The target is a PqqD family protein from Lachnospiraceae: METCRRVKIAVRRHVMYKRRERPYQKIKNDTRTLVLAGDQKSIIILNETAFVIWETCDGLNLRELVKKILELYKLPEEEYQATIENDCQNILTYLAENGLIKEYH

The starting binder is a nanobody, numbered sequentially along its chain: QVQLVESGGGLVQPRGSLRLSCAASGFTLFIDSMSWYRQAPGKEREMVSTIRIRDGSTNYSDSVKGRFTISRDNAKNTVYLHMNSLKPEDTAVYYCNADGAYANPWGQGTQVTVSS

Co-folded model of the target and the binder:
């Protein structure tokens, strides 16, 4: 049980994210961005944080991304690491589902 | 999923005050801003006030500047709209909205009626 969990954790540590170029337009006088999804049909809206993650995640694993986000938000790692990790993972899943990023090893 | 529930609406006299609350459930730190909107009968929904979570900065429509104050209690995952010097034209359904990373949930709305 514990050995199986540790192997799964090690594999996910090596999961890296590749940013995909997509046409986007920042909304005038707004922090949000319109992005053409990977299906080249759907328009999605990213808030500022999701856009930052999309721009920042290239070549990083989840732990590296979480560290950068904690620094950006000036949040103490001890209190917020687990919360930010969960949020980043959810956002990365959403970005992948819409063809804005992909995973690699 | 984040759910938003507004409360605090009601009937109030002109020049009166009211505090609206928007309680968030399932709140995450990746909500960039929370906003109040209002919609009067026959009109489009309009922005009233916004608070940016990251730095606490606020923005107000011209019609409410100096009369309304938006604030947030992070410990309770609650956003407030303090409304002072109320006017009959402030009569509307007030909605809370969150600008989340990939979702923009709305509350159900709370009626504010300022008697004439």
């Amino acid at each position: 049980m514990e050995t199986c969990r540790r192997v799964k954790i090690a594999v996910r540590r090596h999961v890296m994210y590749k940013r995909r170029e997509r046409p986007y337009q920042k909304i005038k006088n707004d922090t949000r961005t319109l992005v053409l999804a990977g299906d080249q049909k759907s328009i999605i809206i990213l808030n500022e944080t999701a856009f930052v993650i999309w721009e920042t995640c290239d070549g990083l694993n989840l732990r590296e991304l979480v560290k950068k986000i904690l620094e950006l938000y000036k949040l103490p790692e001890e209190e917020y690491q687990a919360t930010i990790e969960n949020d980043c993972q959810n956002i990365l899943t959403y970005l992948a589902e819409n063809g804005l990023i992909k995973e690699y090893h | 999923q984040v759910q938003l529930v507004e409360s605090g609406g009601g009937l109030v006299q002109p020049r009166g005050s009211l505090r609206l609350s928007c309680a968030a459930s399932g709140f995450t730190l990746f909500i960039d801003s929370m906003s109040w909107y209002r919609q009067a009968p026959g009109k489009e929904r309009e922005m009233v006030s916004t608070i940016r979570i990251r730095d606490g900065s606020t923005n107000y429509s011209d019609s409410v500047k100096g009369r309304f104050t938006i604030s947030r209690d992070n410990a309770k995952n609650t956003v407030y709209l303090h409304m002072n010097s109320l006017k009959p034209e402030d009569t509307a359904v007030y909605y809370c909205n969150a600008d989340g990373a990939y979702a923009n949930p709305w509350g159900q709305g709370t009626q504010v009626t300022v008697s004439s």

All structures and binding outcomes are computational predictions, not measurements.

Per the model, F30->W in the binder's CDR1 probably impairs recognition of the target. F30 sits among target residues T49, I53, I69, I84, D87, C88 and I91, and its backbone hydrogen-bonds to target N47. The tryptophan design cannot be placed reliably, perhaps because its larger ring does not fit this mostly hydrophobic pocket.

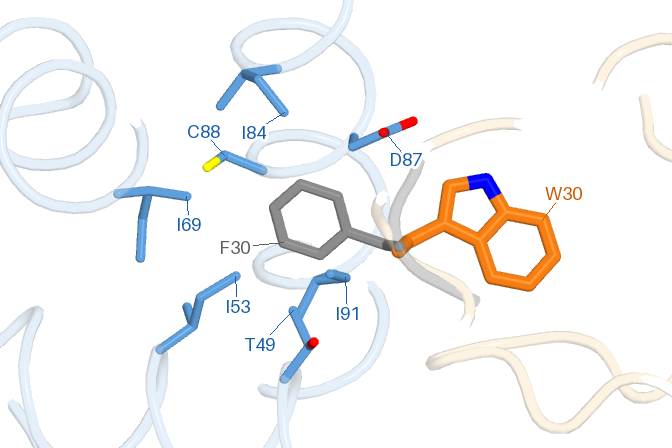
F30->W, with the old side chain gray, the new one orange, and target residues including I53, I69, I84 and I91 blue. Here and below, any dashes link polar atoms that lie close in one sampled model; the text counts only contacts that most of the models share.

The G100->L design's predicted affinity for the target decreases. G100, in CDR3, makes a backbone hydrogen bond to target N47. With leucine there, the model finds no dependable binding mode, so the contacts do not reveal what the added side chain disturbs.

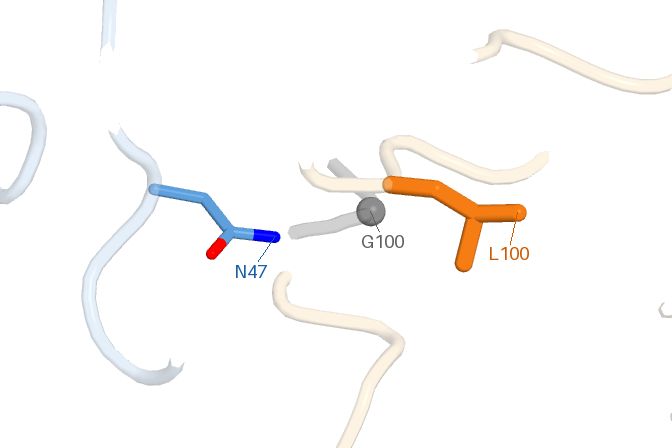
G100->L beside target N47.

R54->S in CDR2 is predicted to make the nanobody a looser binder than the best design so far, still the starting sequence. R54 only grazes target E48 and L72, yet the serine design has no well-defined placement. Losing a positive charge near the acidic E48 may contribute.

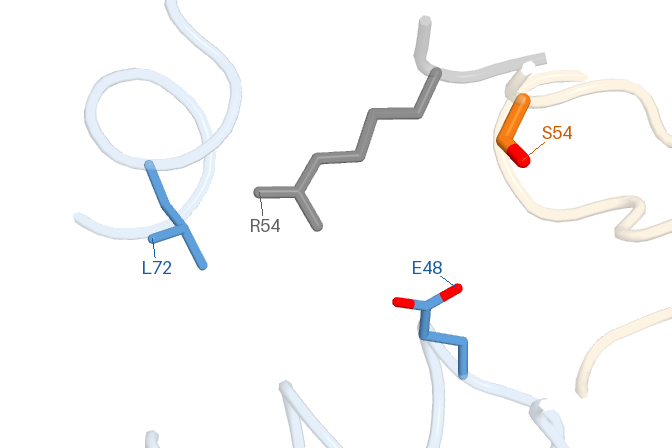
R54->S with target E48 and L72.

With R54->G, binding to the target drops, per the model. Glycine removes the side chain that reaches toward target E48 and L72, and the complex is again uncertain. Both replacements suggest that arginine's length or charge matters more than its light contacts imply.

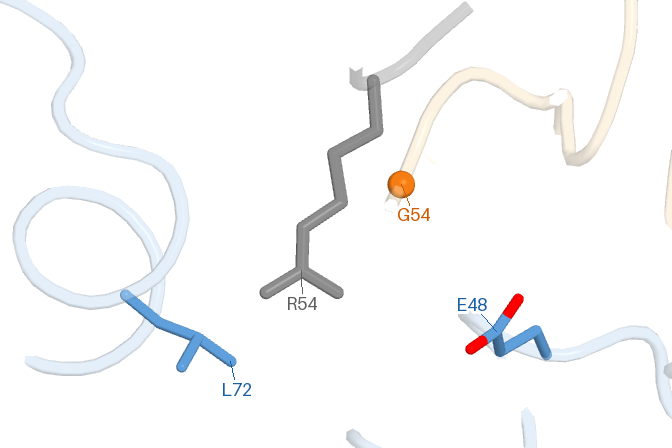
R54->G with target E48 and L72.

Bearing the G100->S mutation, the binder is expected to bind less strongly. Serine is small and polar, but like leucine it leaves no trustworthy structure in which to check the backbone bond to target N47. Bulk alone seems an unlikely explanation.

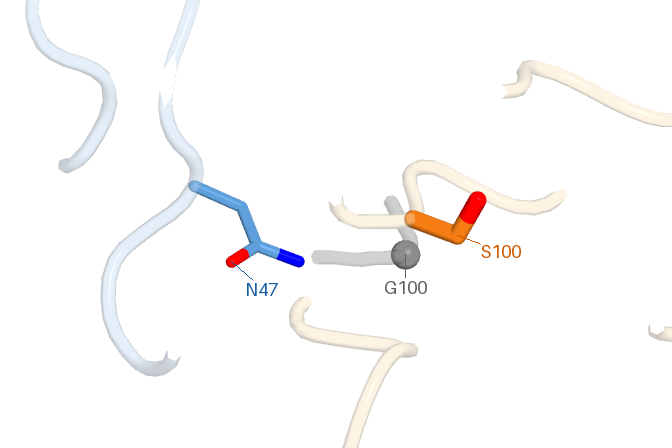
G100->S beside target N47.

Versus the best design so far, the F30->N design is predicted to be the weaker binder. Its position on the target is unresolved. A short polar amide is presumably a poor substitute for a phenyl ring among target I53, I69, I84 and I91, and F30 stays.

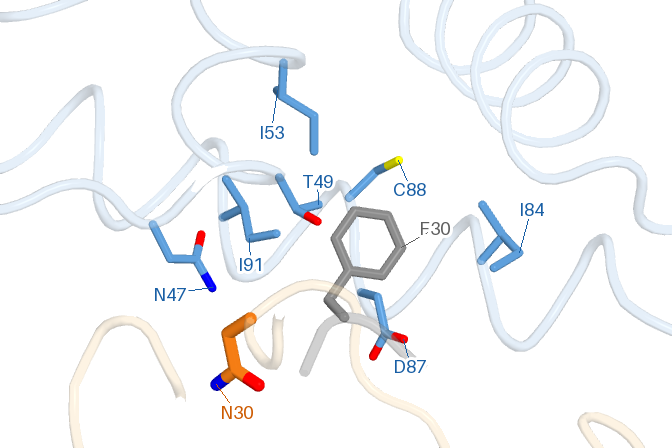
F30->N amid target residues including N47, I53, I84 and I91.

Per the model, G100->Y probably enhances recognition of the target greatly. Glycine's backbone bond to target N47 disappears, and the tyrosine only brushes target N47 and D87. Meanwhile, binder L29 trades contact with target T83 for target L75. These changes hint at a shift in how the binder sits, but do not explain so large a gain. Y100 is carried forward.

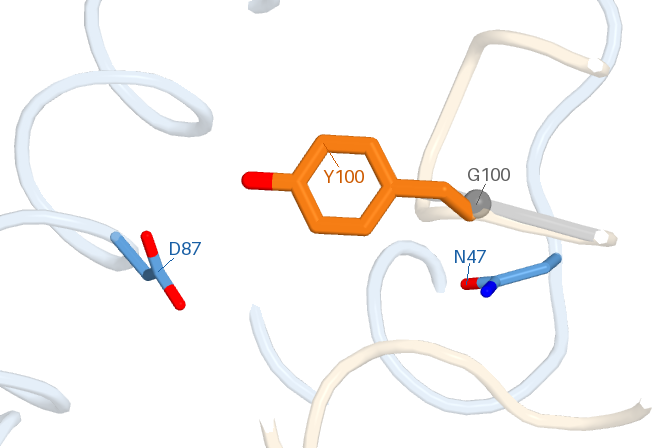
G100->Y with target N47 and D87.

The Y102->P design's computed affinity decreases sharply. Y102, in CDR3, rests against I91 and Y94 on a target helix, whereas the proline design yields no reliable complex. Proline removes the aromatic surface and restricts the backbone, and either effect could account for the loss.

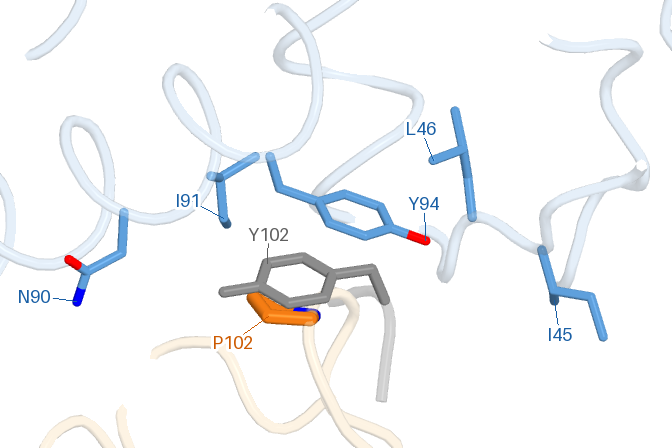
Y102->P with target I45, L46, N90, I91 and Y94.

L29->E in CDR1 is predicted to make the nanobody a tighter binder than the best design so far. Leucine lies against target L75, Y80 and I84. Glutamate keeps the I84 contact, lies along target T83 and D87, and hydrogen-bonds to T83 through its side chain and to D87 through its backbone. Target N90 also gains packing from binder F27 and hydrogen bonds from binder Y100 and Y102. This polar network plausibly outweighs the lost hydrophobic contact, and E29 is kept alongside Y100.

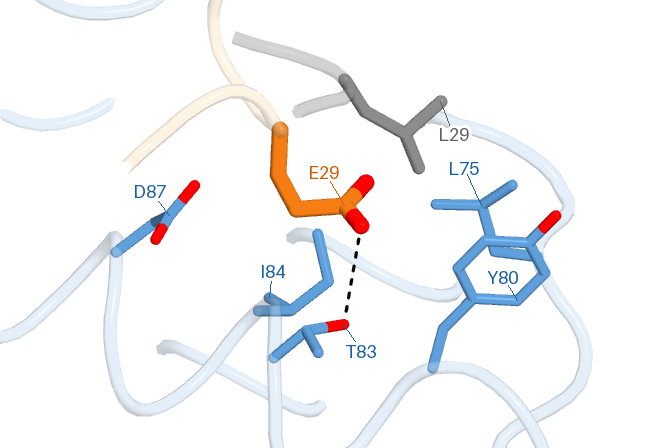
L29->E with target L75, Y80, T83, I84 and D87.

With T28->F in CDR1, modelled binding drops steeply. Threonine lightly touches target D87, while phenylalanine finds no consistent partner. Binder E29 loses its hydrogen bond to target T83 and its packing against D87, and binder Y100 loses its bond to target N90. The bulky ring may displace the loop without offering anything in return.

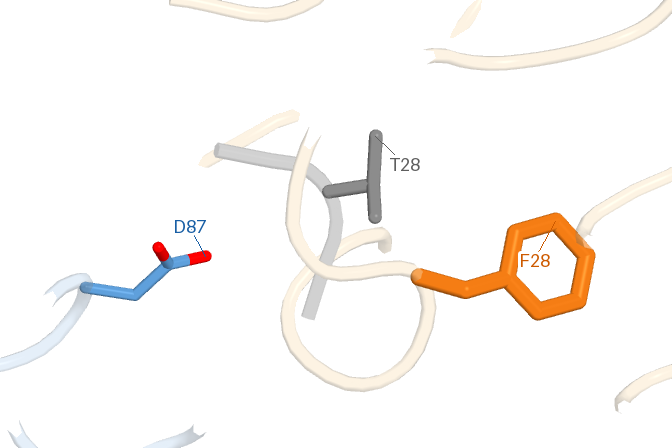
T28->F beside target D87.

Bearing the Y100->A mutation, the binder is expected to bind far less strongly. Alanine recovers the backbone bond to target N47 but gives up tyrosine's hydrogen bond to target N90. Binder E29 also loses its bonds to target T83 and D87 and its contact with I84, suggesting that the CDR3 tyrosine helps keep CDR1 seated.

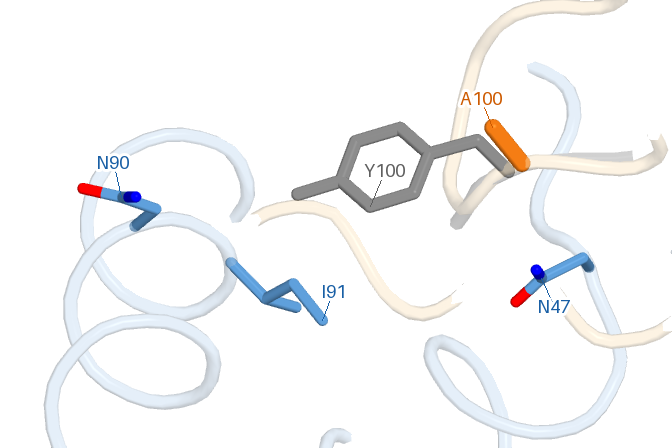
Y100->A with target N47, N90 and I91.

Versus the best design so far, the N104->R design is predicted to be the stronger binder. In CDR3, asparagine's hydrogen bond to target R32 gives way to packing between the two arginines. Their like charges are close, but guanidinium groups can stack, which may offset the repulsion. Binder T28 gains a backbone hydrogen bond to target D87, while binder F30 loses contact with target Y73, so the benefit may be partly indirect. R104 joins E29 and Y100.

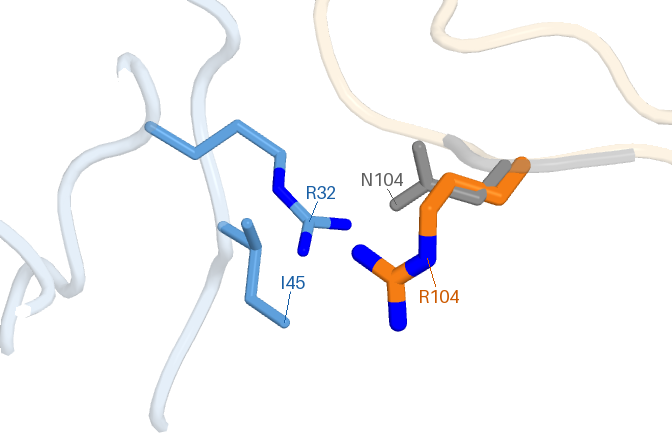
N104->R with target R32 and I45.

Per the model, D99->P in CDR3 probably impairs recognition of the target severely. D99 leans on target R32 and hydrogen-bonds through its backbone to target N47. The proline design cannot be positioned with confidence. Proline lacks both the negative charge and a backbone amide hydrogen, and may also bend the loop out of shape.

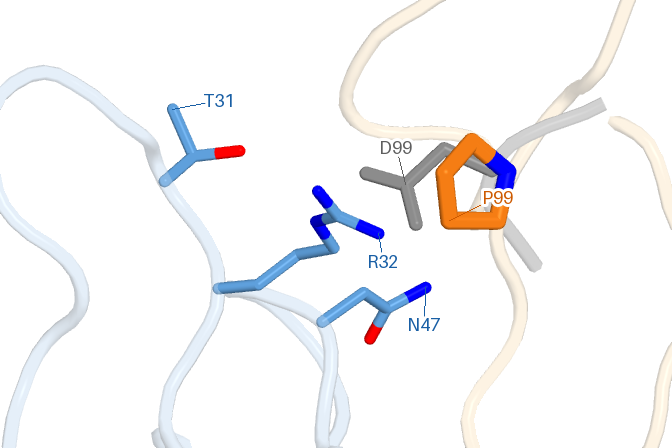
D99->P with target T31, R32 and N47.

The F27->V design's predicted affinity decreases substantially. In CDR1, phenylalanine spans target D87 and N90, while valine reaches only D87. The backbone bonds from binder T28 and E29 to D87 vanish, as does E29's bond to target T83. The ring appears to brace this stretch of loop against the target helix.

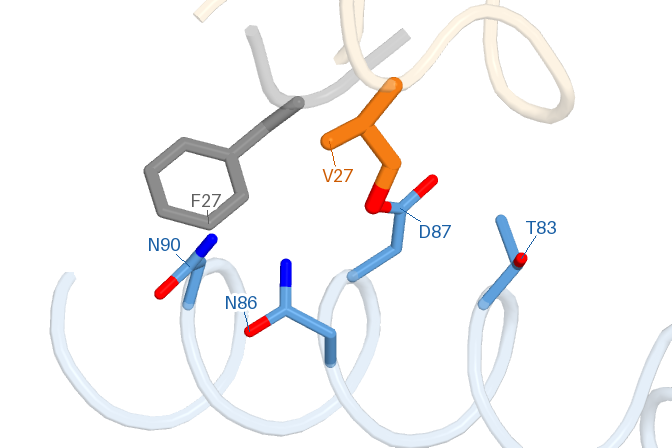
F27->V with target T83, N86, D87 and N90.

D32->E in CDR1 is predicted to make the nanobody a much looser binder than the best design so far. Both acids contact target N47 and hydrogen-bond to target T49 and to the backbone of E48 and T49. Glutamate adds packing against E48 and T49, so no lost contact explains the result. Its extra methylene may crowd the site or press its charge against the acidic E48.

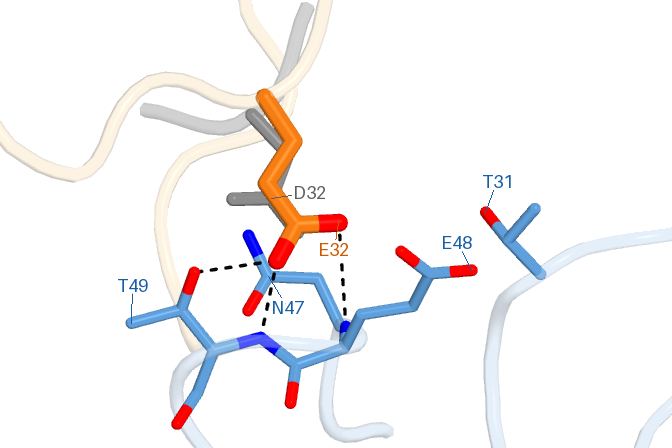
D32->E with target T31, N47, E48 and T49.

With E29->Y, binding falls sharply, per the model. Tyrosine keeps the backbone bond to target D87 and the contact with I84, but lies against target Y73 and L75 instead of bonding to T83. Binder T28 loses its bond to D87, and binder Y100 and Y102 lose theirs to target N90. The new packing apparently cannot replace the polar network.

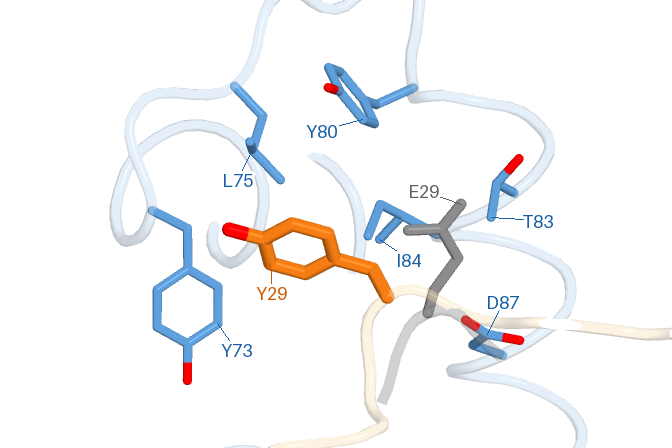
E29->Y with target Y73, L75, Y80, T83, I84 and D87.

Bearing the E29->L mutation, which restores the starting residue, the binder is expected to bind far less strongly. Leucine contacts target Y80, T83 and I84 but makes none of glutamate's hydrogen bonds. As with tyrosine, the bonds from binder T28 to target D87 and from binder Y100 and Y102 to target N90 are lost, which supports a role for E29 in aligning both loops.

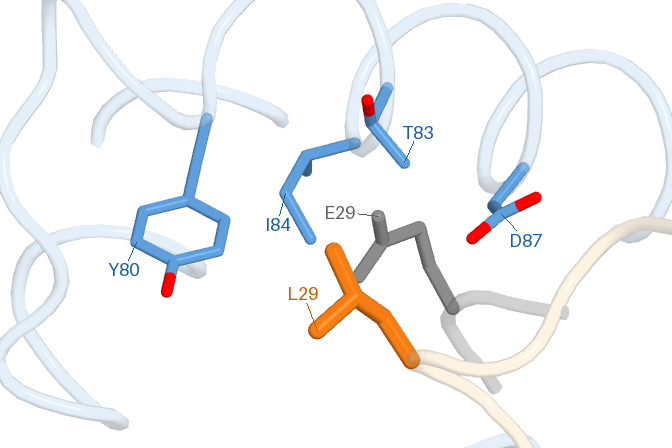
E29->L with target Y80, T83, I84 and D87.

The best design overall is L29->E + G100->Y + N104->R. Its interface is modelled with confidence, and it is predicted to bind far better than the starting nanobody.

Its sequence is: QVQLVESGGGLVQPRGSLRLSCAASGFTEFIDSMSWYRQAPGKEREMVSTIRIRDGSTNYSDSVKGRFTISRDNAKNTVYLHMNSLKPEDTAVYYCNADYAYARPWGQGTQVTVSS

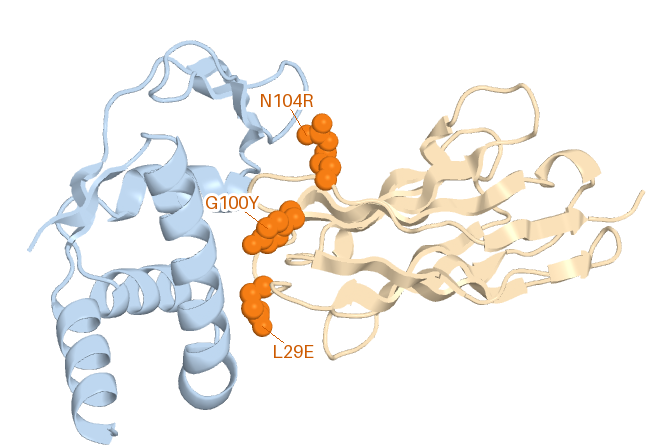
The final complex, with the target pale blue, the binder pale orange and the mutated side chains as orange spheres.

The predictions favor a binder that combines a hydrophobic anchor with hydrogen bonds along the target helix running through T83, D87 and N90. The anchor is binder F30, in a pocket lined by target I53, I69, I84 and I91, where phenylalanine is preferred to both tryptophan and asparagine. Along the helix, the model favors glutamate at binder position 29 for target T83 and D87, phenylalanine at 27, threonine at 28, and tyrosines at 100 and 102 that bond to target N90 and cover I91. Around target N47, E48 and T49, it favors the short aspartate at binder position 32 and retains a salt bridge from binder R52 to E48, though R52 is never varied. Arginine is preferred at binder position 54, which ends up against target Y73, and at 104, which joins binder D99 against target R32.

The predictions disfavor proline at binder positions 99 and 102, phenylalanine at 28, a longer acid at 32, and smaller side chains at 27, 54 and 100. With Y100 present, they also disfavor trading the hydrogen bonds of E29 for the packing of leucine or tyrosine.